Interviewer: The target is the spermidine/putrescine-binding periplasmic protein of Enterobacterales: MIILYLIFGGATGIGINGEAVDPQSVTSWADFWKPEYKNSLLMMDDAREVFQVALTKLGYSGNTTDPKQIEEAYKELQKLRPNILAFNSDNPATPFIEGEVDVGMLWNGSAFVARQAGLPIEVVWPKEGGIFWMDSLAIPANAKNVERGS

The starting minibinder is: ERKIIILVRFYFDPRRPRSPLSILPLLAKIIRDSDDESIVDKIRERFLKEQGAGVRVKLFNDNGELIESDVNN

This is the structural model for those sequences.
Amino acid sequence: MIILYLIFGGATGIGINGEAVDPQSVTSWADFWKPEYKNSLLMMDDAREVFQVALTKLGYSGNTTDPKQIEEAYKELQKLRPNILAFNSDNPATPFIEGEVDVGMLWNGSAFVARQAGLPIEVVWPKEGGIFWMDSLAIPANAKNVERGS
Amino acid sequence: ERKIIILVRFYFDPRRPRSPLSILPLLAKIIRDSDDESIVDKIRERFLKEQGAGVRVKLFNDNGELIESDVNN
Repeated sequence: MIILYLIFGGATGIGINGEAVDPQSVTSWADFWKPEYKNSLLMMDDAREVFQVALTKLGYSGNTTDPKQIEEAYKELQKLRPNILAFNSDNPATPFIEGEVDVGMLWNGSAFVARQAGLPIEVVWPKEGGIFWMDSLAIPANAKNVERGS
Repeated sequence: ERKIIILVRFYFDPRRPRSPLSILPLLAKIIRDSDDESIVDKIRERFLKEQGAGVRVKLFNDNGELIESDVNN
């Protein structure tokens, strides 16, 4: 069995439409909890990343396995829920480009795409830290018979 | 013969960075050793247990269509 790999890295930060919001006014994931963002935020449609926002706001690791920390994060997210307008992890720049949101979670690469479309989207790295990730694409090649037979 | 594409996103603490070289041998071993329908859950479980790393796993067919995801609610 031969496995082919591609590796690339990236990060999720706070996306801001600079025409609507001063990027310097947003410095923390905790800013998402401000009442001024009621029904206004874009979040990733990815529970892992959404939980990391709450966990790191609380000072915990995004990779925690502690059920008490996870429960605390869940309760914090319930407080955030009135501020969430939409979830999107397919094309997270699109709601910014279409004017649906001005603040939310955004991948650094997606902000570049939005700027190419003429919208001055900024990514701010919150005090708690961005959500850092590395993607690995693995392709099992030429497996003789059925490692996943049916 | 069925072709699949496995996308694994590794989430790490930037203050304690991990080398890709410490991650890939485990991923390759799991893929080689897995005969069952639970490869997605095996990858997630093993990385959390052995590396302390949260992961997201997606499987795609060779047309690029999503066929399985470890999305949790």

Designer: All structures and binding outcomes here are computed, not measured.

Interviewer: The first round makes the binder replacements R9->H/Y11->L/N72->F. On the first strand, R9 forms salt bridges with target E49 and D135, and Y11 lies against target R48, E49, I131 and W133. N72 grazes target R48. Does this improve predicted binding, or is it a liability?

Designer: It's a severe liability, leaving no reliable pose. Losing the salt bridges and aromatic packing may explain it. The starting design stays the parent, which only an improvement displaces.

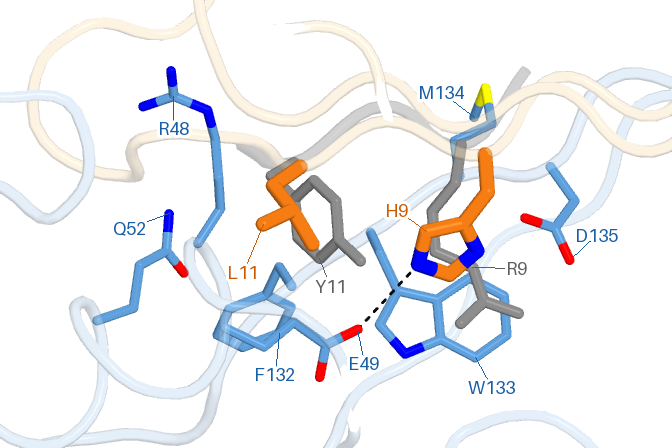
Y11->L/R9->H near target E49, W133 and D135, with old side chains gray, new ones orange and target residues blue. Only one of the repeated predictions is pictured each time, with dashes for its possible hydrogen bonds; the text counts only contacts that most of the models share.

Interviewer: In Y11->W/F12->L/R56->T, loop residue F12 rests on target F132, W133 and M134, and R56 pairs with target D46. Would this variant lose grip in the model?

Designer: No, its predicted grip stays about the same, so the parent stands. W11 keeps tyrosine's packing partners and L12 keeps a backbone hydrogen bond to target F132, perhaps enough to tolerate losing the salt bridges to target D46 and E49.

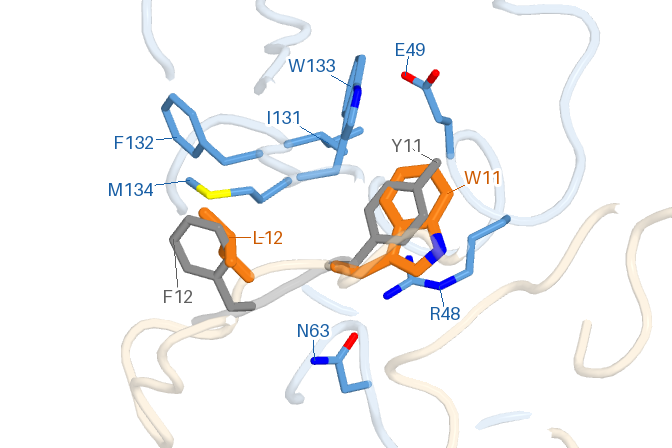
Y11->W/F12->L beside target R48, F132 and W133.

Interviewer: L27 and A28, on the binder's first helix, touch target Y5. Would Y11->R/L27->T/A28->N be a predicted step backward?

Designer: Yes, a long one, with no dependable placement. Polar side chains may suit these packing sites poorly, though the blame can't be divided.

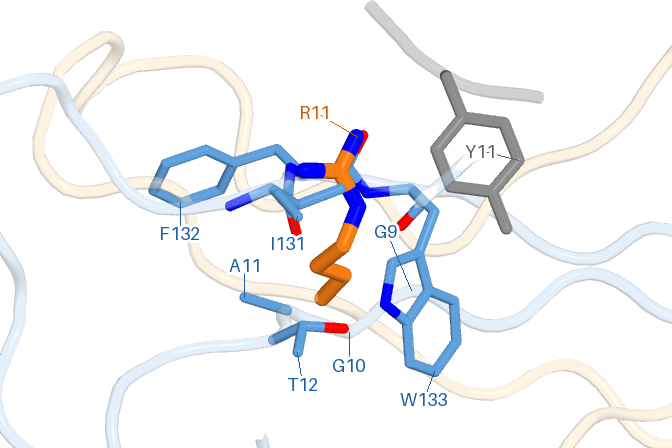
Y11->R, laid onto the parent's pose, near target I131, F132 and W133.

Interviewer: V8->I/Y11->S/A28->V also alters V8, whose backbone bonds to target S136. Is modelled binding tightened or loosened?

Designer: Greatly loosened, by the look of it, and the pose is uncertain. Serine probably can't fill tyrosine's space, but the other replacements may contribute.

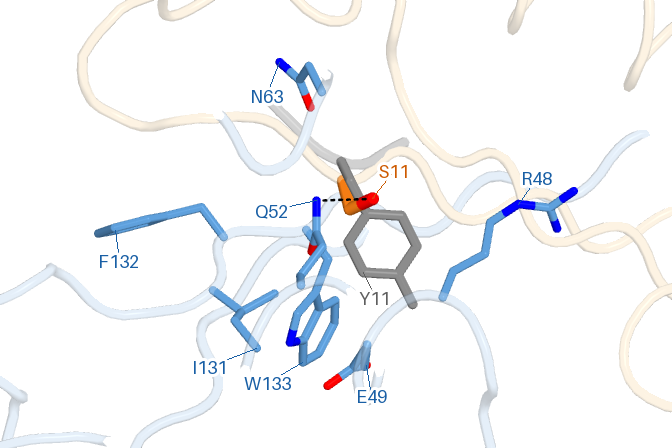
Y11->S among target R48, E49, I131 and W133.

Interviewer: In E1->G/F12->L/G54->A, E1 brushes target N142, F12 covers target F132 through M134, and loop residue G54 has a backbone hydrogen bond with target N63. A predicted improvement or a liability?

Designer: It improves predicted binding and becomes the parent. L12 still holds target F132 and W133, and D13 now meets target N63, while A54 loses its bond there. These contacts don't clearly explain the gain.

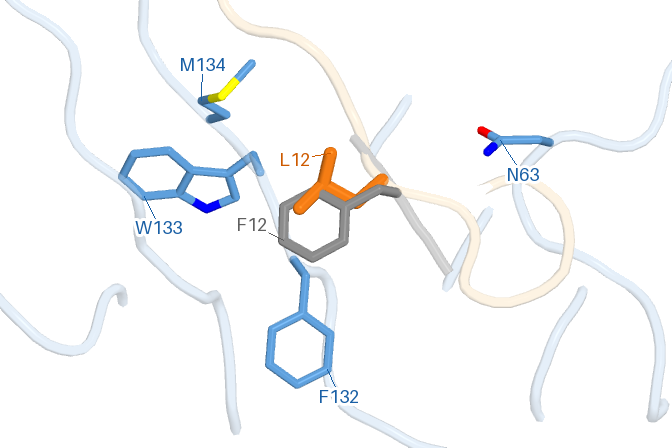
F12->L beside target F132, W133 and M134.

Interviewer: L12->T/L24->P/N72->V replaces that leucine, helical L24 on target Y5 and I7, and N72, which skims target A47. Would the modelled grip slip?

Designer: Yes, it's expected to loosen. V72 gains contact with target R48, but T12 loses its packing despite still bonding to target F132. Threonine probably covers the aromatic surface poorly, and proline may distort the helix.

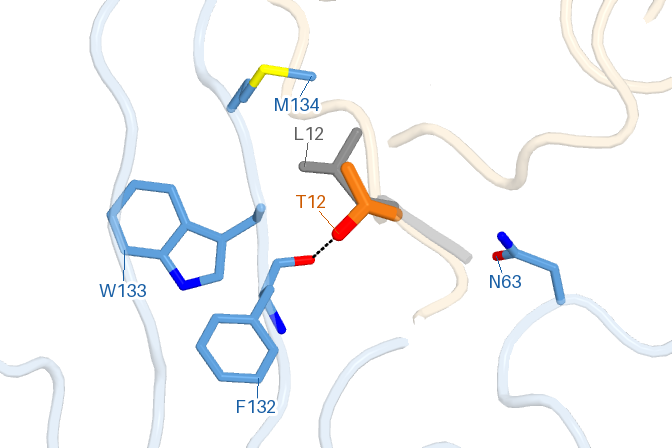
L12->T near target F132 and W133.

Interviewer: Take G1->I/Y11->K/D36->L. G1 grazes target A143, Y11 now hydrogen-bonds to target D46 and E49 as well as packing, and D36 has no lasting contact. A step backward in the predictions?

Designer: Yes, computed binding worsens. K11 finds hydrogen bonds to target Q52, G62 and N63 but leaves E49 and W133. A flexible chain seems an incomplete substitute for a ring.

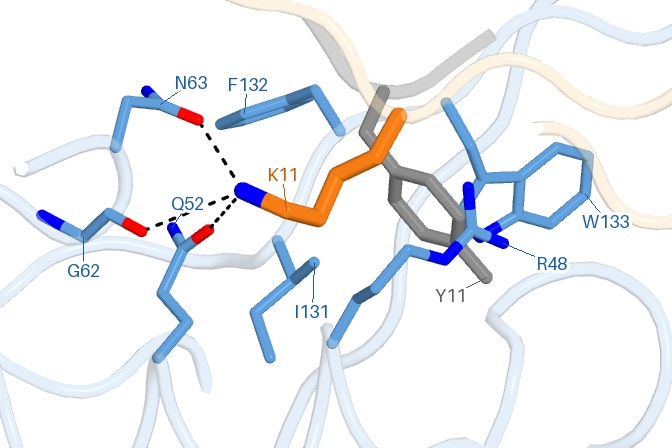
Y11->K among target Q52, G62, N63 and W133.

Interviewer: R9->M/L12->F/D33->R removes R9's charge from beside target E49 and D135, restores F12, and changes the noncontacting D33. Is predicted binding tightened or loosened?

Designer: Sharply loosened, it seems, with no trustworthy pose. F12 was tolerated earlier, so I suspect methionine's inability to pair with those acids, without excluding R33.

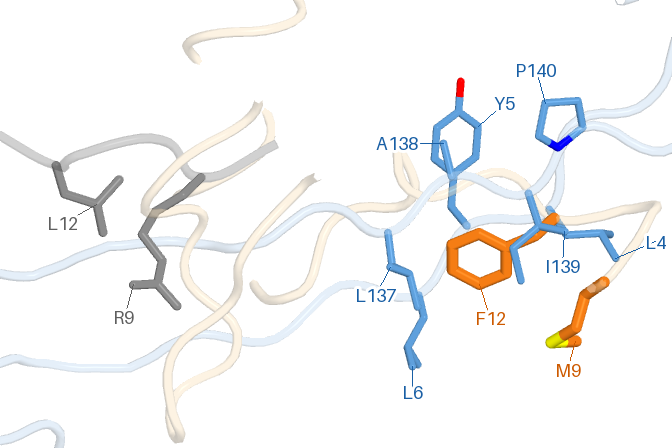
R9->M/L12->F, laid onto the parent's pose, with target Y5, L137 and P140.

Interviewer: In Y11->W/A54->L/R56->D, Y11 sits between target R48 and W133, A54 just reaches target R48, and second-strand R56 pairs with target D46. Does this help predicted binding or hurt it?

Designer: It helps, and this is the new parent. W11 preserves the aromatic packing, L54 leans on target R48 and N63, and D56 forms a salt bridge with target R48. Surrounding that arginine with nonpolar surface and opposite charge plausibly helps, though no replacement earns sole credit.

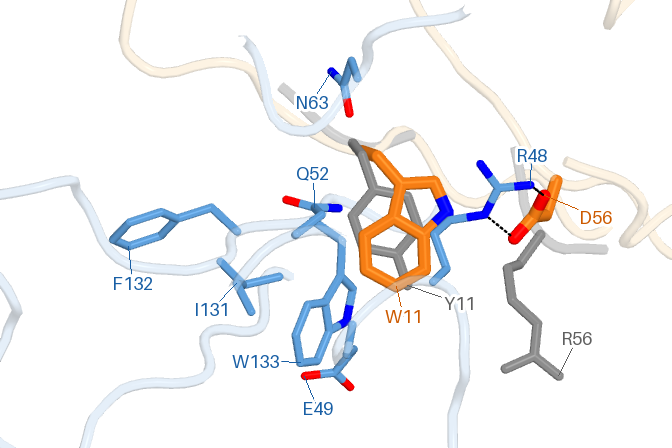
Y11->W/R56->D around target R48, N63 and W133.

Interviewer: For I5->N/L7->E/I23->F, strand residues I5 and L7 touch target L137, and helical I23 touches target M134. Would the variant be expected to lose grip?

Designer: Yes, its predicted grip loosens. N5 leaves target L137, F23 leaves target M134, and E7 sits near target D135. Lost hydrophobic contact and repulsion between acids are likely costs.

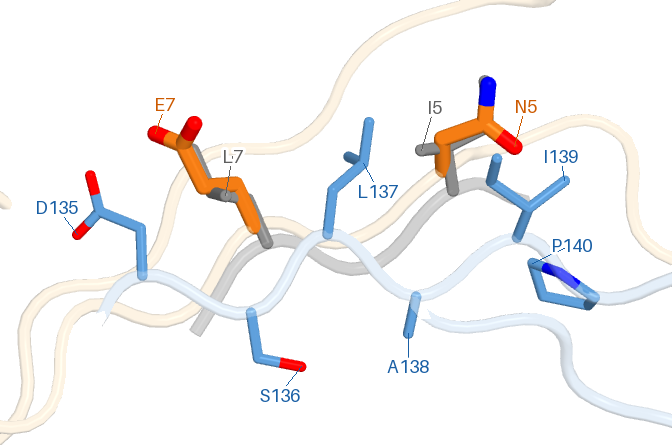
I5->N/L7->E along target D135, L137 and I139.

Interviewer: In G1->E/S38->D/L48->T, G1 skims target N142, S38 has no stable contact, and second-helix L48 rests on target T65. Is that a computed step backward?

Designer: Yes, predicted binding worsens. T48 scarcely reaches target T65, and E1 only brushes target A141. The shorter threonine may matter, but the contacts explain little.

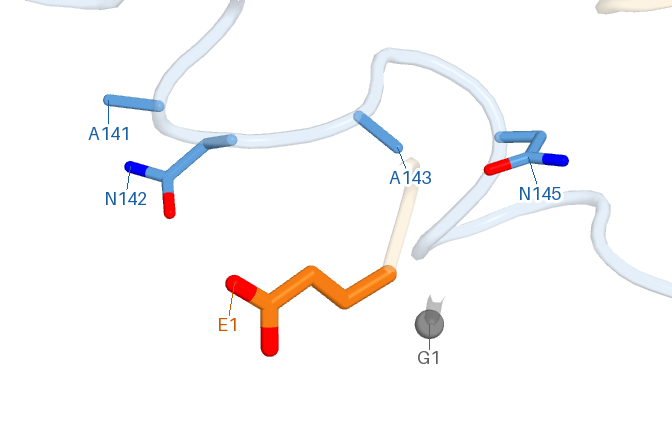
G1->E near target A141, N142 and A143.

Interviewer: With R9->Q/R32->K/V71->R, R9 lies on target W133 and pairs with target D135, R32 has no regular partner, and V71 grazes target R48. Tighter or looser in the model?

Designer: Far looser, apparently, with no convincing placement. Glutamine can hydrogen-bond but lacks the charge, which again points toward R9.

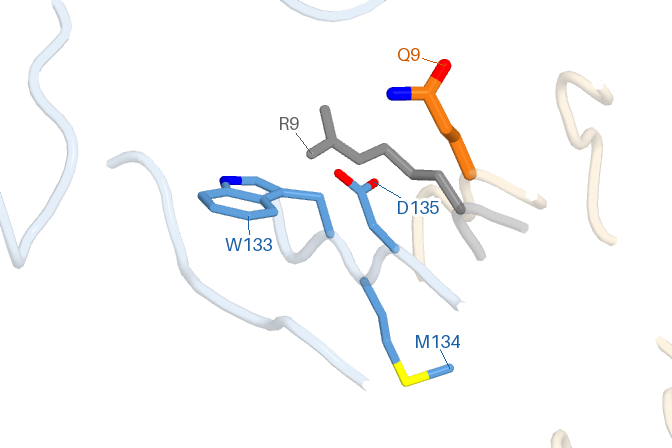
R9->Q beside target W133 and D135.

Interviewer: I6->V/R9->Y/L27->A changes that arginine along with I6, which bonds to target A138 and touches target P140, and L27, which brushes target S136. A predicted gain or a liability?

Designer: A large predicted liability, and the pose is unresolved. Tyrosine might stack on target W133, but it offers no positive charge for target D135.

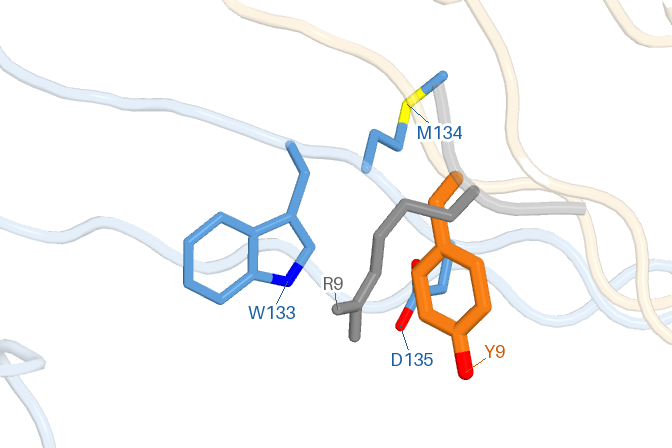
R9->Y, laid onto the parent's pose, near target W133 and D135.

Interviewer: In L12->K/I23->N/N73->Y, L12 covers target F132 through M134, I23 also meets target M134, and N73 skims target R48. Would the computed grip weaken?

Designer: Yes, greatly. Y73 gains packing on target R48 and F51, but K12 retains only target F132, and N23 disengages. Uncovering the hydrophobic patch around target M134 probably outweighs the gain.

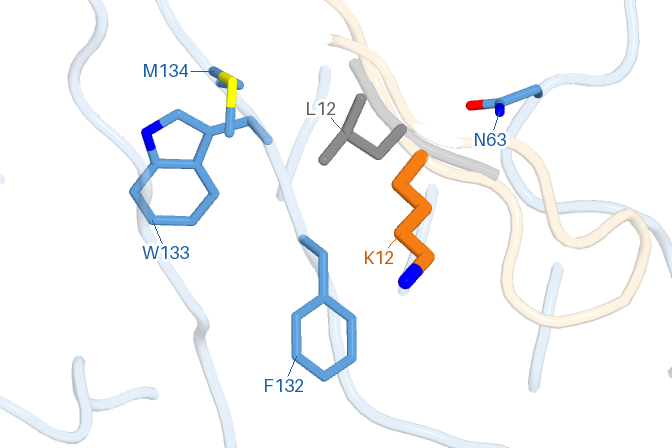
L12->K beside target F132, W133 and M134.

Interviewer: I5->S/R9->Y/R15->Q alters I5 on target L137 and I139, R9 at target D135, and R15, which bonds to target G59's backbone. Would the prediction go backward?

Designer: Yes, modelled binding is much worse, with no credible pose. Every variant lacking R9 has done this, although each carried other replacements.

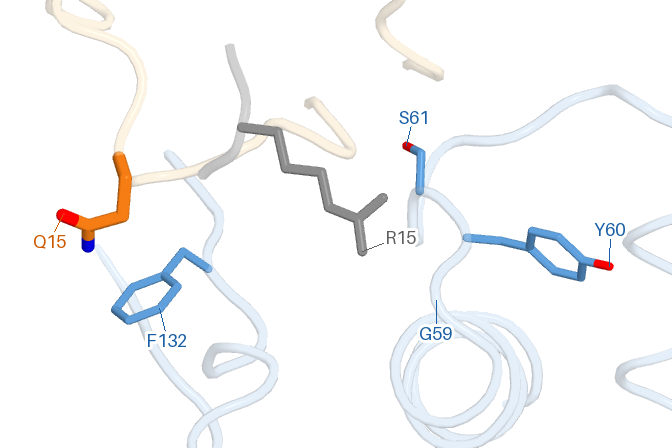
R15->Q, laid onto the parent's pose, near target G59, Y60 and S61.

Interviewer: In I4->T/I5->V/L54->E, I4 touches target P140, I5 target L137 and I139, and L54 target R48 and N63. Is predicted binding tightened or loosened?

Designer: Loosened, by the look of it. V5 keeps its partners and E54 forms a salt bridge with target R48, but T4 hardly reaches target P140. The new charge pair apparently doesn't repay the lost packing.

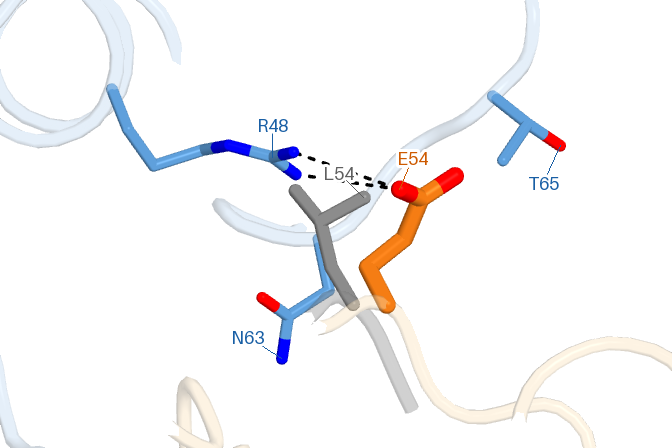
L54->E among target R48, N63 and T65.

Interviewer: I4->Y/P25->S/R44->A replaces I4 on target P140, plus helical P25 and R44, which lack stable target contacts. Does it improve predicted binding, or is it a liability?

Designer: It improves it, and all three replacements are kept. Y4 lies against target P140, L12 and D13 gain contacts with target N63, and R15 settles on target Y60. Aromatic rings often suit proline, but the helix replacements could help indirectly.

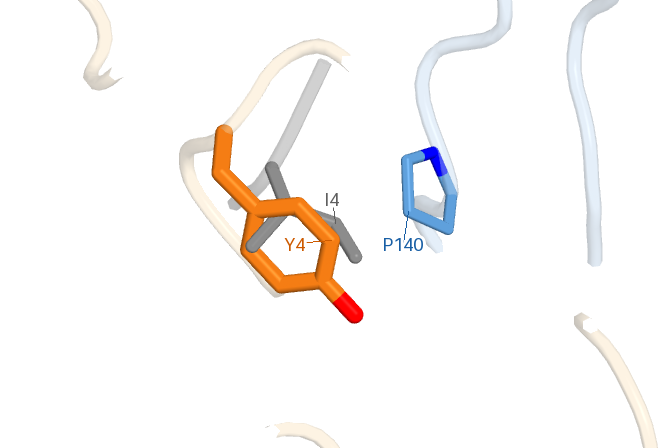
I4->Y beside target P140.

Interviewer: Which design comes out best overall?

Designer: That one, predicted to bind far better than the start. It carries E1->G/I4->Y/Y11->W/F12->L/P25->S/R44->A/G54->L/R56->D, and reads: GRKYIILVRFWLDPRRPRSPLSILSLLAKIIRDSDDESIVDKIAERFLKEQGALVDVKLFNDNGELIESDVNN

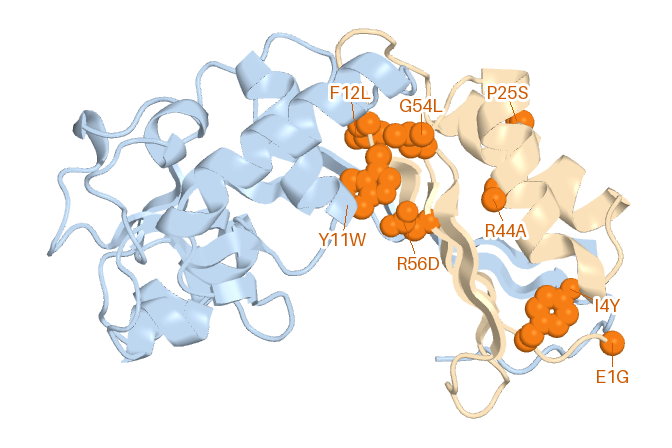
The final complex, with the target pale blue, the binder pale orange and side chains that differ from the start as orange spheres.

Interviewer: What does this target want from a binder?

Designer: The predictions favor an extended segment whose positions 6, 8, 10 and 12 pair backbone to backbone with target A138, S136, M134 and F132. Along it, they favor arginine at 9 for target D135 and W133, tyrosine or tryptophan at 11, and leucine or phenylalanine at 12.

Around that core, they favor hydrophobic binder residues at 5 and 23, a bulky one such as tyrosine at 4, and leucine at 54 with aspartate at 56 against target R48. They disfavor replacing R9, losing the ring at 11, putting an acid near target D135, or making the packing positions polar. Since replacements came in groups, each individual preference remains an inference.